# Side-chain swaps in a minibinder for a DUF4145 protein

Target, a DUF4145 domain-containing protein from Bradyrhizobium (possibly one domain of it): MARLKSHTAEQITSAVKEIQEQTDRGSAIVGAAMMEEMLTIVLQKRMTDMNRTHYDAFFGQNGPGSTLSNKIELFYAFGLCNEPLYKAMHDIRSIRNRFAHRIEPLTFGDPSIAELVDNLSSVPFDAPNRRQKFTGLLTLILSLIFATGTDDIRVKFIGETHSVLYIDLLKQLLPEHADVMDKVFAKYNAD

Starting binder, 83 residues: MDEVIIDVGDFRIRIIRRRDRRGRYRMILIVRDLRKDRPHPPSSALELRSSNAEALDNMLRFLVELLKSNPSSVRAFIYLFRA

Co-folded model of the target and the binder:
């Protein structure tokens, strides 16, 4: 039986607060679990309606949507995220896995965990420590999945734009120069 | 010109609402790093499209409050927009 529960902004805010109050390991494990639940709901919304049998075949053990890794791949393949978000979700998964396979009390200070968080260096943060870097990234990921899964909203990742929206805005502010602006910004919009 | 500008730390968030040719609402969130002194500093844009203006307003309000509450994450937010 399909479970199409849309999250509310209040639920996401509460989830982020809960993650921030966990131990380092708790934040990784709970955060990844919340990410997986949200991915599952958004994927379901982009698929045909399913009875219980079809749902279990797809999301159940050995199904194409059975693991967090598979859900991230499907999310990207459906065009629901860009490559930076895709890589960030896998980074969260890797950190969760590192915490999950050790008995001793780990922190983000452990060298093997710290290495994974430091490899998030392609993600620029102004955060003062690794815990805040991790929870900050996870917060942004959950919020973007939430936006993508919100009914009646389509999300598009435009990338660095000194171009489309800026050009449209400048044309509105300076209509007498629209032709010149079209020529100047053509190279930024060329595919 | 439906435009709102919000400053969060060293970042400026510009929110532009437009209607497309099909009558659907587009809300575009542009984030700039104000520490950059160039005519075209790096910026990133997230586009939200909907036929429901209230849903867009609510979502945009959520994202703005998220960024205001997490100023250390704004640069990462810009990064996640890039192509």
């Amino acid at each position: 039986m399909a479970r199409l529960k849309s999250h509310t902004a209040e639920q996401i805010t509460s989830a982020v607060k809960e993650i921030q109050e966990q131990t380092d390991r708790g934040s990784a494990i709970v955060g990844a679990a919340m990410m997986e639940e949200m991915l599952t709901i958004v994927l379901q919304k982009r698929m045909t309606d399913m009875n219980r049998t079809h749902y279990d075949a797809f999301f159940g053990q050995n199904g194409p949507g059975s693991t967090l890794s598979n859900k991230i791949e499907l999310f990207y393949a459906f065009g629901l995220c860009n490559e930076p978000l895709y890589k960030a979700m896998h980074d969260i998964r890797s950190i969760r896995n590192r915490f999950a396979h050790r008995i001793e009390p780990l922190t983000f200070g452990d060298p093997s965990i710290a290495e994974l968080v430091d490899n998030l260096s392609s993600v620029p943060f102004d955060a003062p420590n690794r815990r805040q870097k991790f929870t900050g990234l996870l917060t942004l990921i959950l919020s973007l999945i939430f936006a993508t899964g919100t009914d009646d909203i389509r999300v598009k990742f435009i990338g660095e734009t000194h171009s489309v929206l800026y050009i449209d805005l400048l044309k509105q502010l300076l209509p007498e120069h629209a032709d010149v602006m079209d020529k100047v910004f053509a190279k930024y919009n060329a595919d | 010109m439906d435009e709102v500008i919000i400053d969060v730390g060293d970042f400026r968030i510009r929110i532009i609402r437009r209607r497309d040719r099909r009558g659907r609402y587009r809300m575009i969130l542009i984030v700039r790093d104000l520490r950059k002194d160039r005519p075209h500093p790096p910026s990133s844009a997230l586009e939200l499209r909907s036929s429901n203006a209230e849903a867009l307003d609510n979502m945009l309000r959520f994202l703005v409050e998220l960024l205001k509450s997490n100023p250390s994450s704004v640069r990462a937010f810009i990064y996640l927009f890039r192509a």

The site combines a strand edge with a largely hydrophobic helical surface. Binder residues 45 to 49 run along target residues 154 to 159, joined by backbone hydrogen bonds. Two binder helices cover target side chains including Leu137, Leu140, Phe146 and Ile153.

All structures and binding effects here are inferred by computation, not observed in experiments. Each step changes the parent, the best design so far, and is compared with it. Swapped residues always belong to the binder.

Step 1. What does leucine in place of Phe62 do? The ring sits in the binder's first helix, against target Ala9, Ile12, Ser143 and Phe146. Prediction: The variant is expected to be a weaker binder, and the parent stays. No reliable bound arrangement emerges. Leucine is probably too small to span the patch that the ring covers.

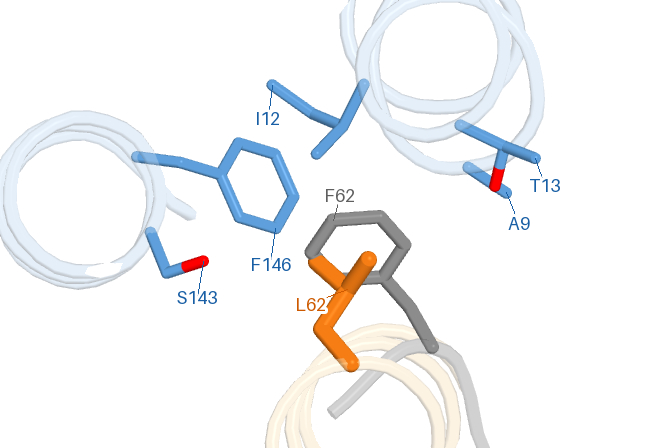
Leucine in place of Phe62 near target Ala9, Ile12, Ser143 and Phe146, with the old side chain gray, the new one orange and target residues blue. Only one of the repeated predictions is pictured each time, with dashes for its possible hydrogen bonds; the text counts only contacts that most of the models share.

Step 2. How does valine in place of Met59 fare? This first-helix methionine lies against target Phe146, Ala147, Thr150 and Ile153. Prediction: The design is predicted to bind worse and is dropped. Valine reaches the same residues, while binder Ser50 and Ser51 form new hydrogen bonds to target Asp152, replacing Ser50's bond to its backbone. A short, branched side chain may fill the space less well and suit the helix less.

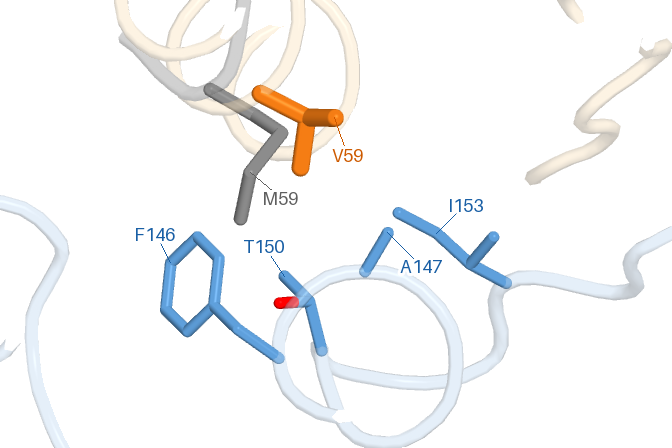
Valine in place of Met59, with target Phe146, Ala147, Thr150 and Ile153.

Step 3. What follows from isoleucine in place of Leu80? Ending the second helix, the leucine touches target Pro84, Leu137, Leu140 and Leu144, and its backbone hydrogen-bonds to target Asn82. Prediction: This design is expected to be a stronger binder and becomes the parent. Ile80 rests on target Ser121 and Leu137. Binder Asn70 gains a hydrogen bond to target Gln20, and binder Ser73 one to the backbone of target Gly136, while binder Ser72 lets go of target Asp126. The altered branching may let the helix settle more favorably.

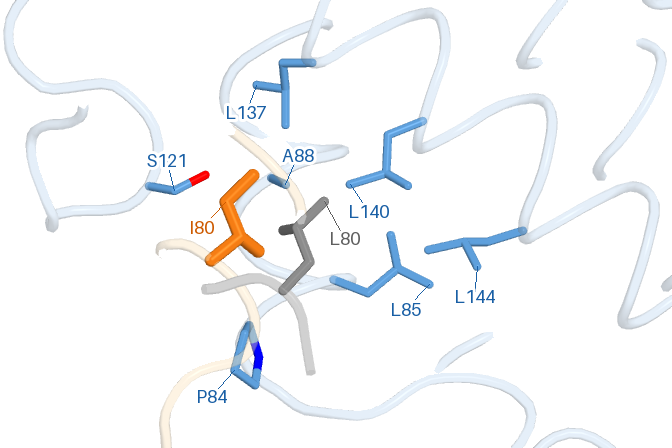
Isoleucine in place of Leu80, with target Pro84, Ser121, Leu137, Leu140 and Leu144.

Step 4. What about tyrosine in place of Asn52? This loop asparagine lies against target Asp152 and hydrogen-bonds to it. Prediction: The variant is predicted to bind far worse and is discarded. Its placement on the target is uncertain. A long aromatic side chain probably cannot reproduce the close polar contact of a small amide.

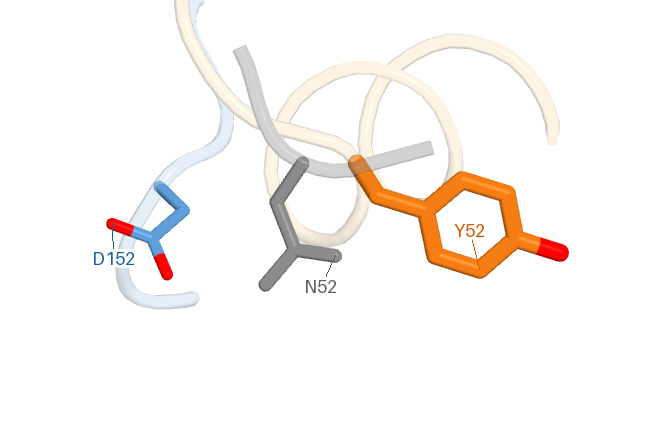
Tyrosine in place of Asn52, overlaid on the parent complex beside target Asp152.

Step 5. What happens with isoleucine in place of Phe62? The ring still covers target Ala9, Ile12, Ser143 and Phe146. Prediction: A much weaker binder is expected, so Phe62 stays. Again there is no dependable model of the complex. Together with step 1, this suggests that the patch needs the size or flatness of a ring, beyond hydrophobicity alone.

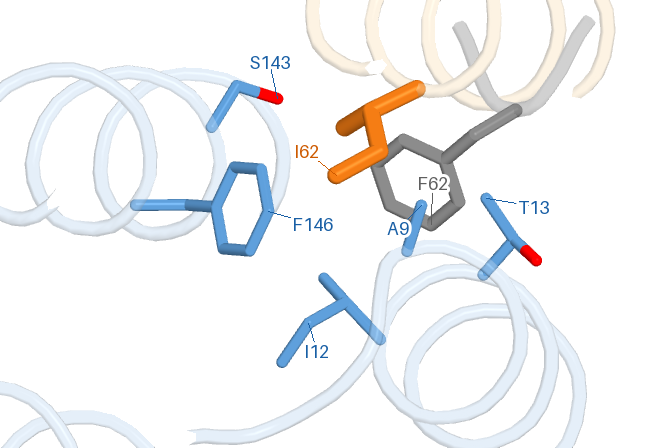
Isoleucine in place of Phe62, with target Ala9, Ile12, Ser143 and Phe146.

Step 6. How do phenylalanine in place of Ile30 and histidine in place of Ser50 fare together? In the third strand, Ile30 touches target Leu165; in the fourth, Ser50 hydrogen-bonds to the backbone of target Asp152. Prediction: The pair is predicted to bind far worse, and neither swap is kept. The binder finds no convincing position. Both swaps add bulk, so crowding is plausible, but either could be responsible.

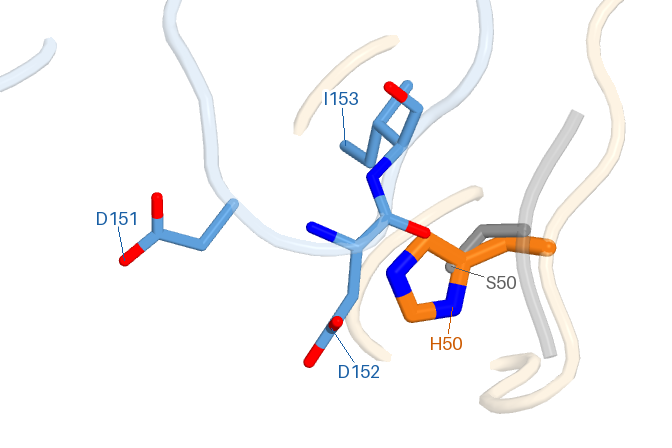
Histidine in place of Ser50, with target Asp151, Asp152 and Ile153.

Step 7. What does tryptophan in place of Glu47 do? This fourth-strand glutamate pairs its backbone with target Lys156 and touches target Ile158. Prediction: The design is expected to be a far weaker binder and is set aside. Trp47 keeps those contacts and adds packing against target Lys156 and Tyr166, while binder Leu56 loses target Ile153. These contacts do not explain so large a drop, though removing a negative charge near the lysine may contribute.

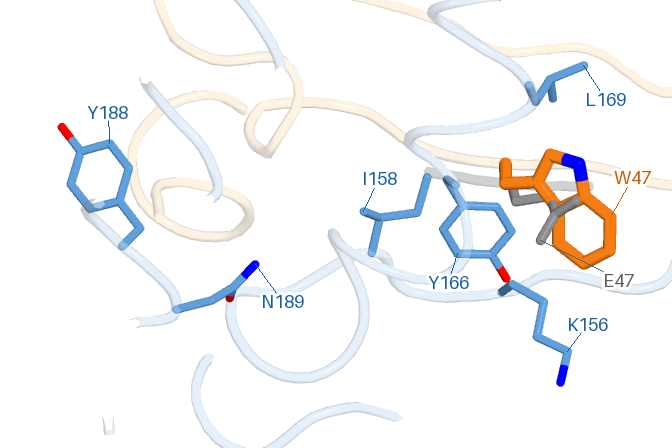
Tryptophan in place of Glu47, with target Lys156, Ile158 and Tyr166.

Step 8. What comes of leucine in place of Ile16? This second-strand residue has no consistent contact with the target. Prediction: The variant is predicted to bind about as well as the parent, which stays. Leucine makes no lasting contact either, so the target probably has little chance to distinguish the two isomers.

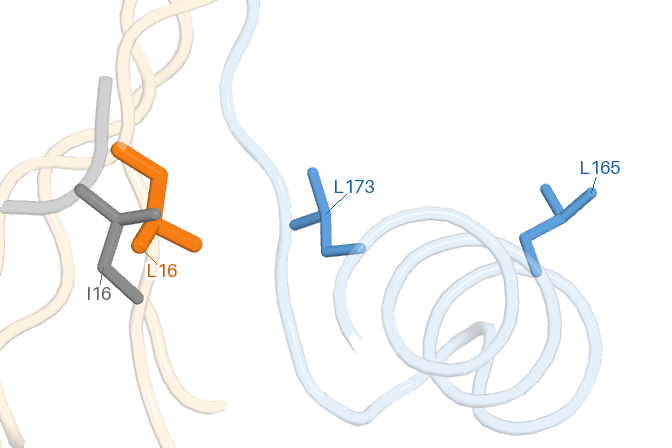
Leucine in place of Ile16, with target Leu165 and Leu173.

Step 9. How does aspartate in place of Glu47 compare? The glutamate lies against target Ile158, its backbone bonded to target Lys156. Prediction: The design is predicted to bind worse, so Glu47 remains. Asp47 preserves the backbone bond and touches both residues, and binder Ile16 and Ile28 pick up target Leu173 and Leu169, respectively. Charge alone therefore seems insufficient. Glutamate's reach may matter too, and aspartate is generally less comfortable in a strand.

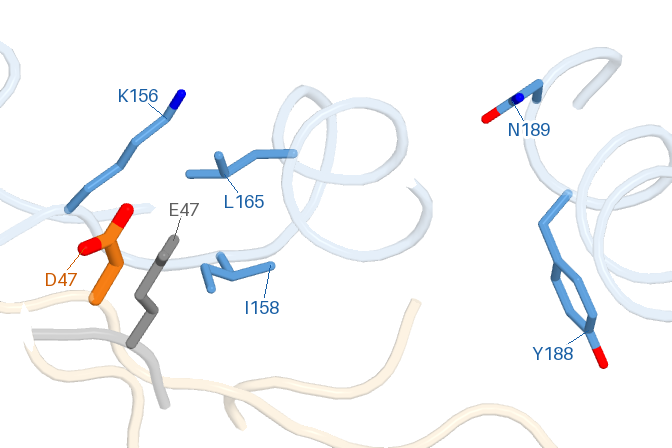
Aspartate in place of Glu47, with target Lys156 and Ile158.

Step 10. What about glycine in place of Pro41 together with methionine in place of Leu56? The loop proline has no regular target partner, while the first-helix leucine touches target Ile153. Prediction: The variant is expected to be a comparable binder, and the parent is retained. Gly41 stays clear of the target, Met56 only grazes target Ile153, and binder Ile16 and Ile28 reach target Leu173. Both positions may be tolerant, although opposing effects could cancel.

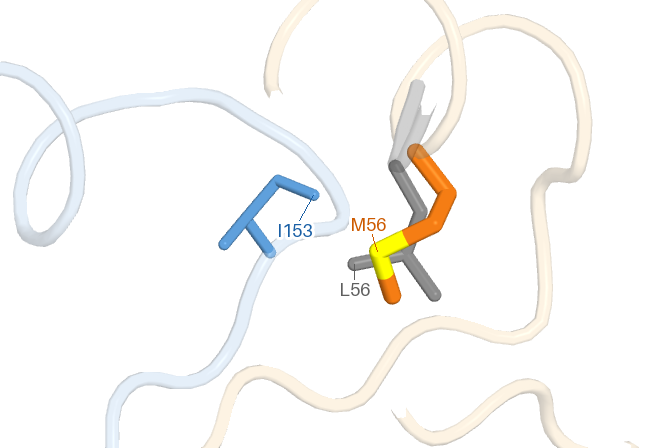
Methionine in place of Leu56, with target Ile153.

Step 11. What does phenylalanine in place of Leu56 do? The leucine's partner on the target is Ile153. Prediction: The design is predicted to bind about the same and is not carried forward. Like methionine, the ring merely brushes target Ile153. Position 56 seems peripheral enough to accept several hydrophobic shapes.

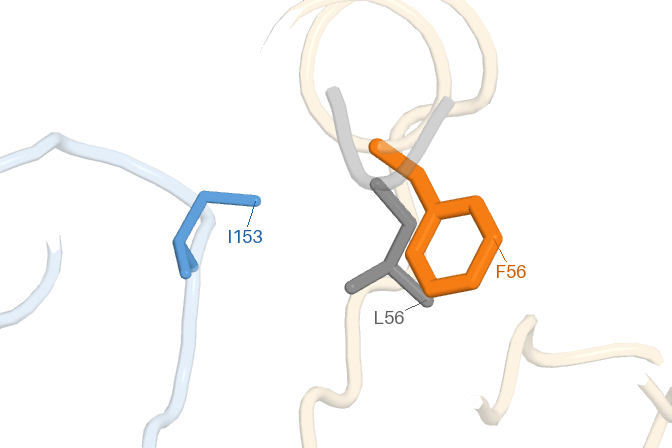
Phenylalanine in place of Leu56, with target Ile153.

Step 12. How does tryptophan in place of Phe81 fare? Just past the second helix, the phenylalanine nestles among target Pro84, Leu85, Leu140, Leu144 and Phe157. Prediction: A far weaker binder is expected, and the parent stays. The complex cannot be modelled with confidence. This hydrophobic pocket probably fits a single ring and lacks room for the larger indole.

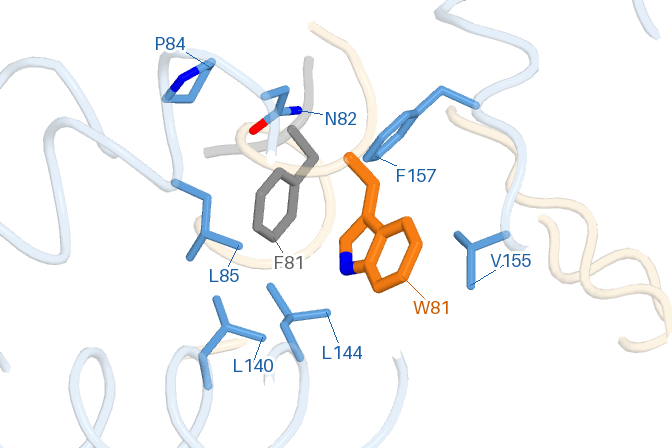
Tryptophan in place of Phe81, with target Pro84, Leu85, Leu140, Leu144 and Phe157.

Step 13. What follows from phenylalanine in place of Ala55? This first-helix alanine makes only light contact with target Asp152 and Ile153. Prediction: The variant is predicted to bind much worse and is dropped. No trustworthy bound structure results. Light contact need not mean spare room: a ring here may push the helix away from the target's loop.

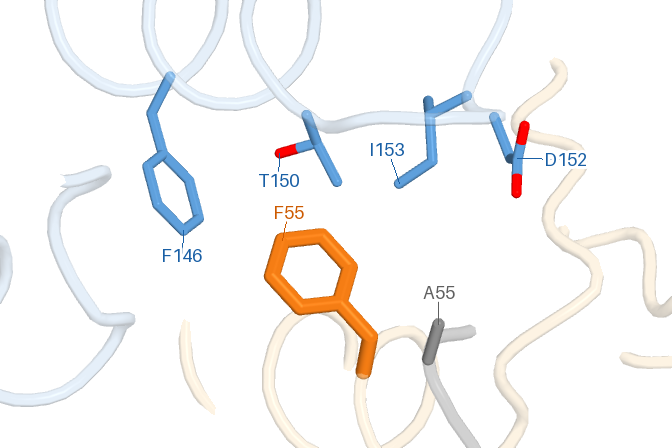
Phenylalanine in place of Ala55, with target Phe146, Thr150, Asp152 and Ile153.

Step 14. What do glutamate in place of Leu48 and lysine in place of Leu63 do together? On the fourth strand, Leu48 meets target Ile153 and Val155; on the first helix, Leu63 skims target Ser143. Prediction: The design is expected to be a far weaker binder, so both leucines stay. How it would dock is unclear. Burying charge in hydrophobic surroundings is a likely cost, but the two swaps cannot be judged separately.

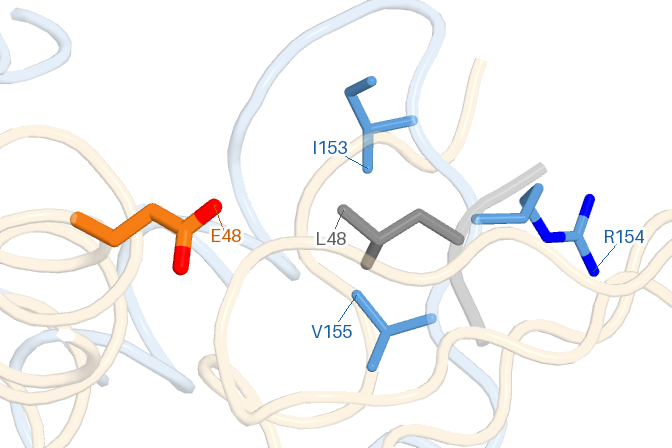
Glutamate in place of Leu48, overlaid on the parent complex near target Ile153, Arg154 and Val155.

Step 15. What happens with proline in place of Ala45? In the loop before the fourth strand, the alanine touches target Ile158 and Thr161 and shares a backbone hydrogen bond with Ile158. Prediction: The variant is predicted to bind better and becomes the parent. The binder shifts, bringing Pro45 against target Leu170. Binder Met1 and Arg14 engage target Leu173, Arg14 also meets target Leu174, and binder Leu46 leaves target Val155. Proline may stiffen the loop in a shape that suits this hydrophobic patch.

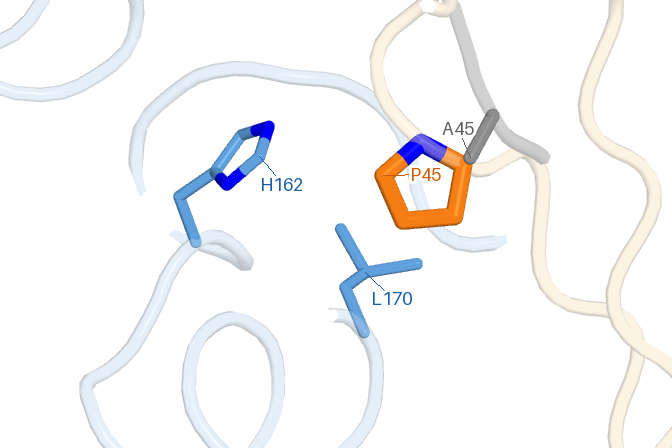
Proline in place of Ala45, with the two binders superimposed near target His162 and Leu170.

Step 16. How do lysine in place of Arg35 and isoleucine in place of Arg49 fare together? Arg35, in a loop, forms a salt bridge with target Asp126. Arg49, in the fourth strand, pairs its backbone with target Arg154 and lies against the similarly charged target Lys156. Prediction: An equally good binder is expected, roughly speaking, and the parent stays. Ile49 keeps the pairing and packing without the charge. Binder Lys35 and Arg75 both lose their bridges to target Asp126, and binder Met1 leaves target Leu173. Relieved repulsion and lost attraction may offset each other.

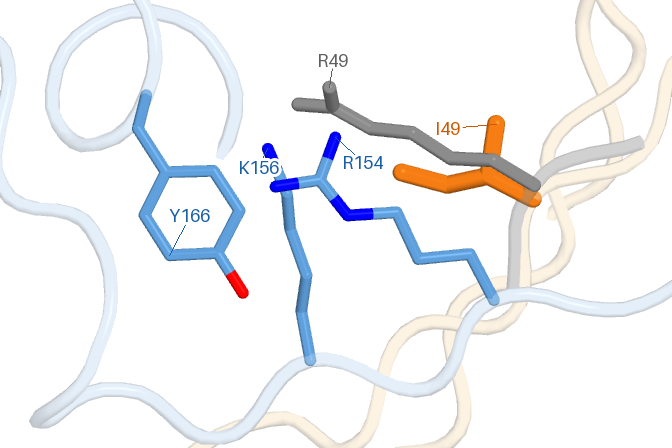
Isoleucine in place of Arg49, with target Arg154, Lys156 and Tyr166.

Step 17. What does valine in place of Met59 do now that the parent carries Pro45 and Ile80? The methionine still contacts target Phe146, Ala147, Thr150 and Ile153. Prediction: The design is predicted to bind far worse, and Met59 stays. This time no reliable complex emerges. As in step 2, the hollow seems to favor a long, flexible side chain, though the penalty's size varies with the parent.

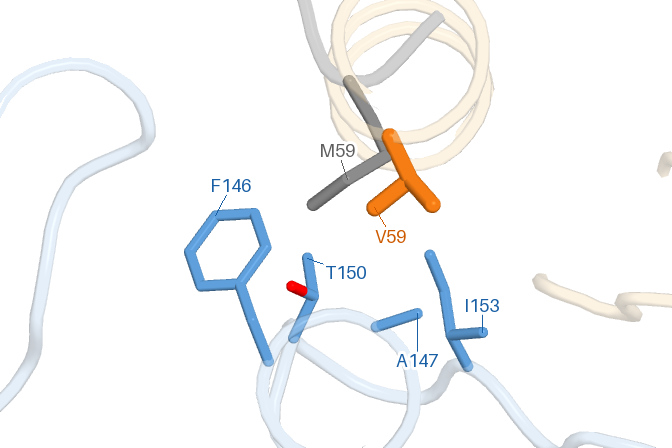
Valine in place of Met59 in the current parent, with target Phe146, Ala147, Thr150 and Ile153.

Step 18. What about isoleucine in place of Arg49 together with proline in place of Ala83? Arg49 bonds through its backbone to target Arg154 and sits against positively charged target Lys156. The terminal Ala83 touches target Val184, and its backbone hydrogen-bonds to target Tyr188. Prediction: The design is expected to be a stronger binder, and both swaps are kept. Ile49 retains the strand pairing and packing, while Pro83 just grazes target Glu160. Binder Ser50 gains target Ile153, binder Ile80 loses target Pro84, and binder Arg26 now approaches target Lys156. Removing Arg49's charge may help, but neither swap is tested alone, so the credit belongs to the pair.

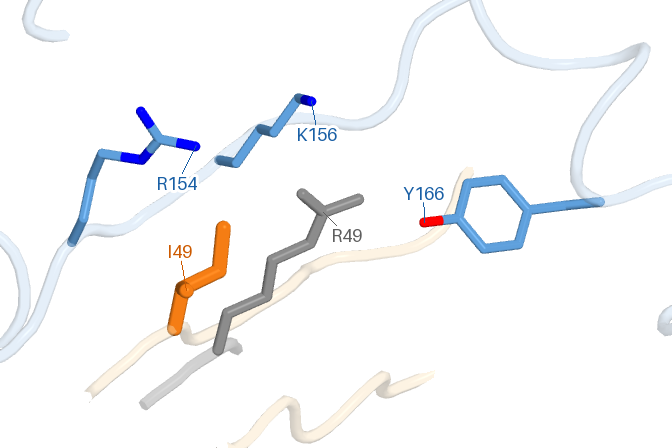
Isoleucine in place of Arg49, with target Arg154, Lys156 and Tyr166 alongside.

The best design overall carries Pro45, Ile49, Ile80 and Pro83. It is predicted to bind far better than the starting binder, with a confidently modelled interface.

Final binder: MDEVIIDVGDFRIRIIRRRDRRGRYRMILIVRDLRKDRPHPPSSPLELISSNAEALDNMLRFLVELLKSNPSSVRAFIYIFRP

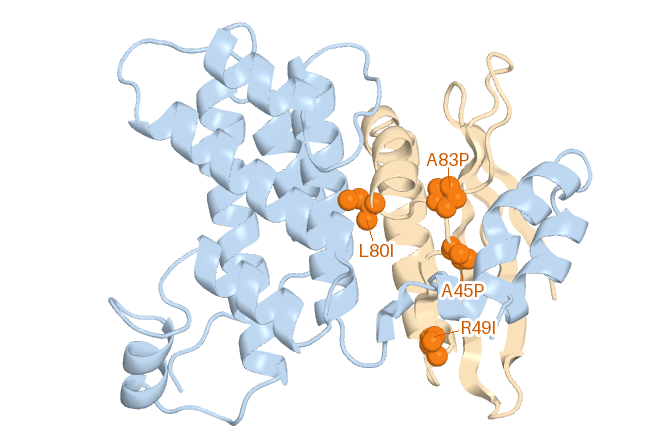
The final complex, with the target pale blue, the binder pale orange and the side chains that differ from the start as orange spheres.

For this target, the predictions favor a paired strand flanked by closely fitted hydrophobic side chains. On the binder's helical side, that means phenylalanine at 62 against target Ala9, Ile12 and Phe146, methionine at 59 against target Phe146 and Ile153, isoleucine at 80 against target Leu137, and phenylalanine at 81 against target Leu144 and Phe157. Along the binder's strand, they favor proline at 45 and glutamate at 47, with backbone bonds to target Arg154, Lys156 and Ile158. Near target Asp152 and Ile153, compact residues are preferred: asparagine at binder position 52 and alanine at 55.

Evidence from paired swaps is less certain, but supports binder Ile49 with Pro83, and argues against adding charge at both 48 and 63 or bulk at both 30 and 50. Binder positions 16 and 56 tolerate the hydrophobic alternatives tried. The predictions disfavor smaller side chains at binder positions 59 and 62, larger ones at 52, 55 and 81, and either tryptophan or aspartate at 47.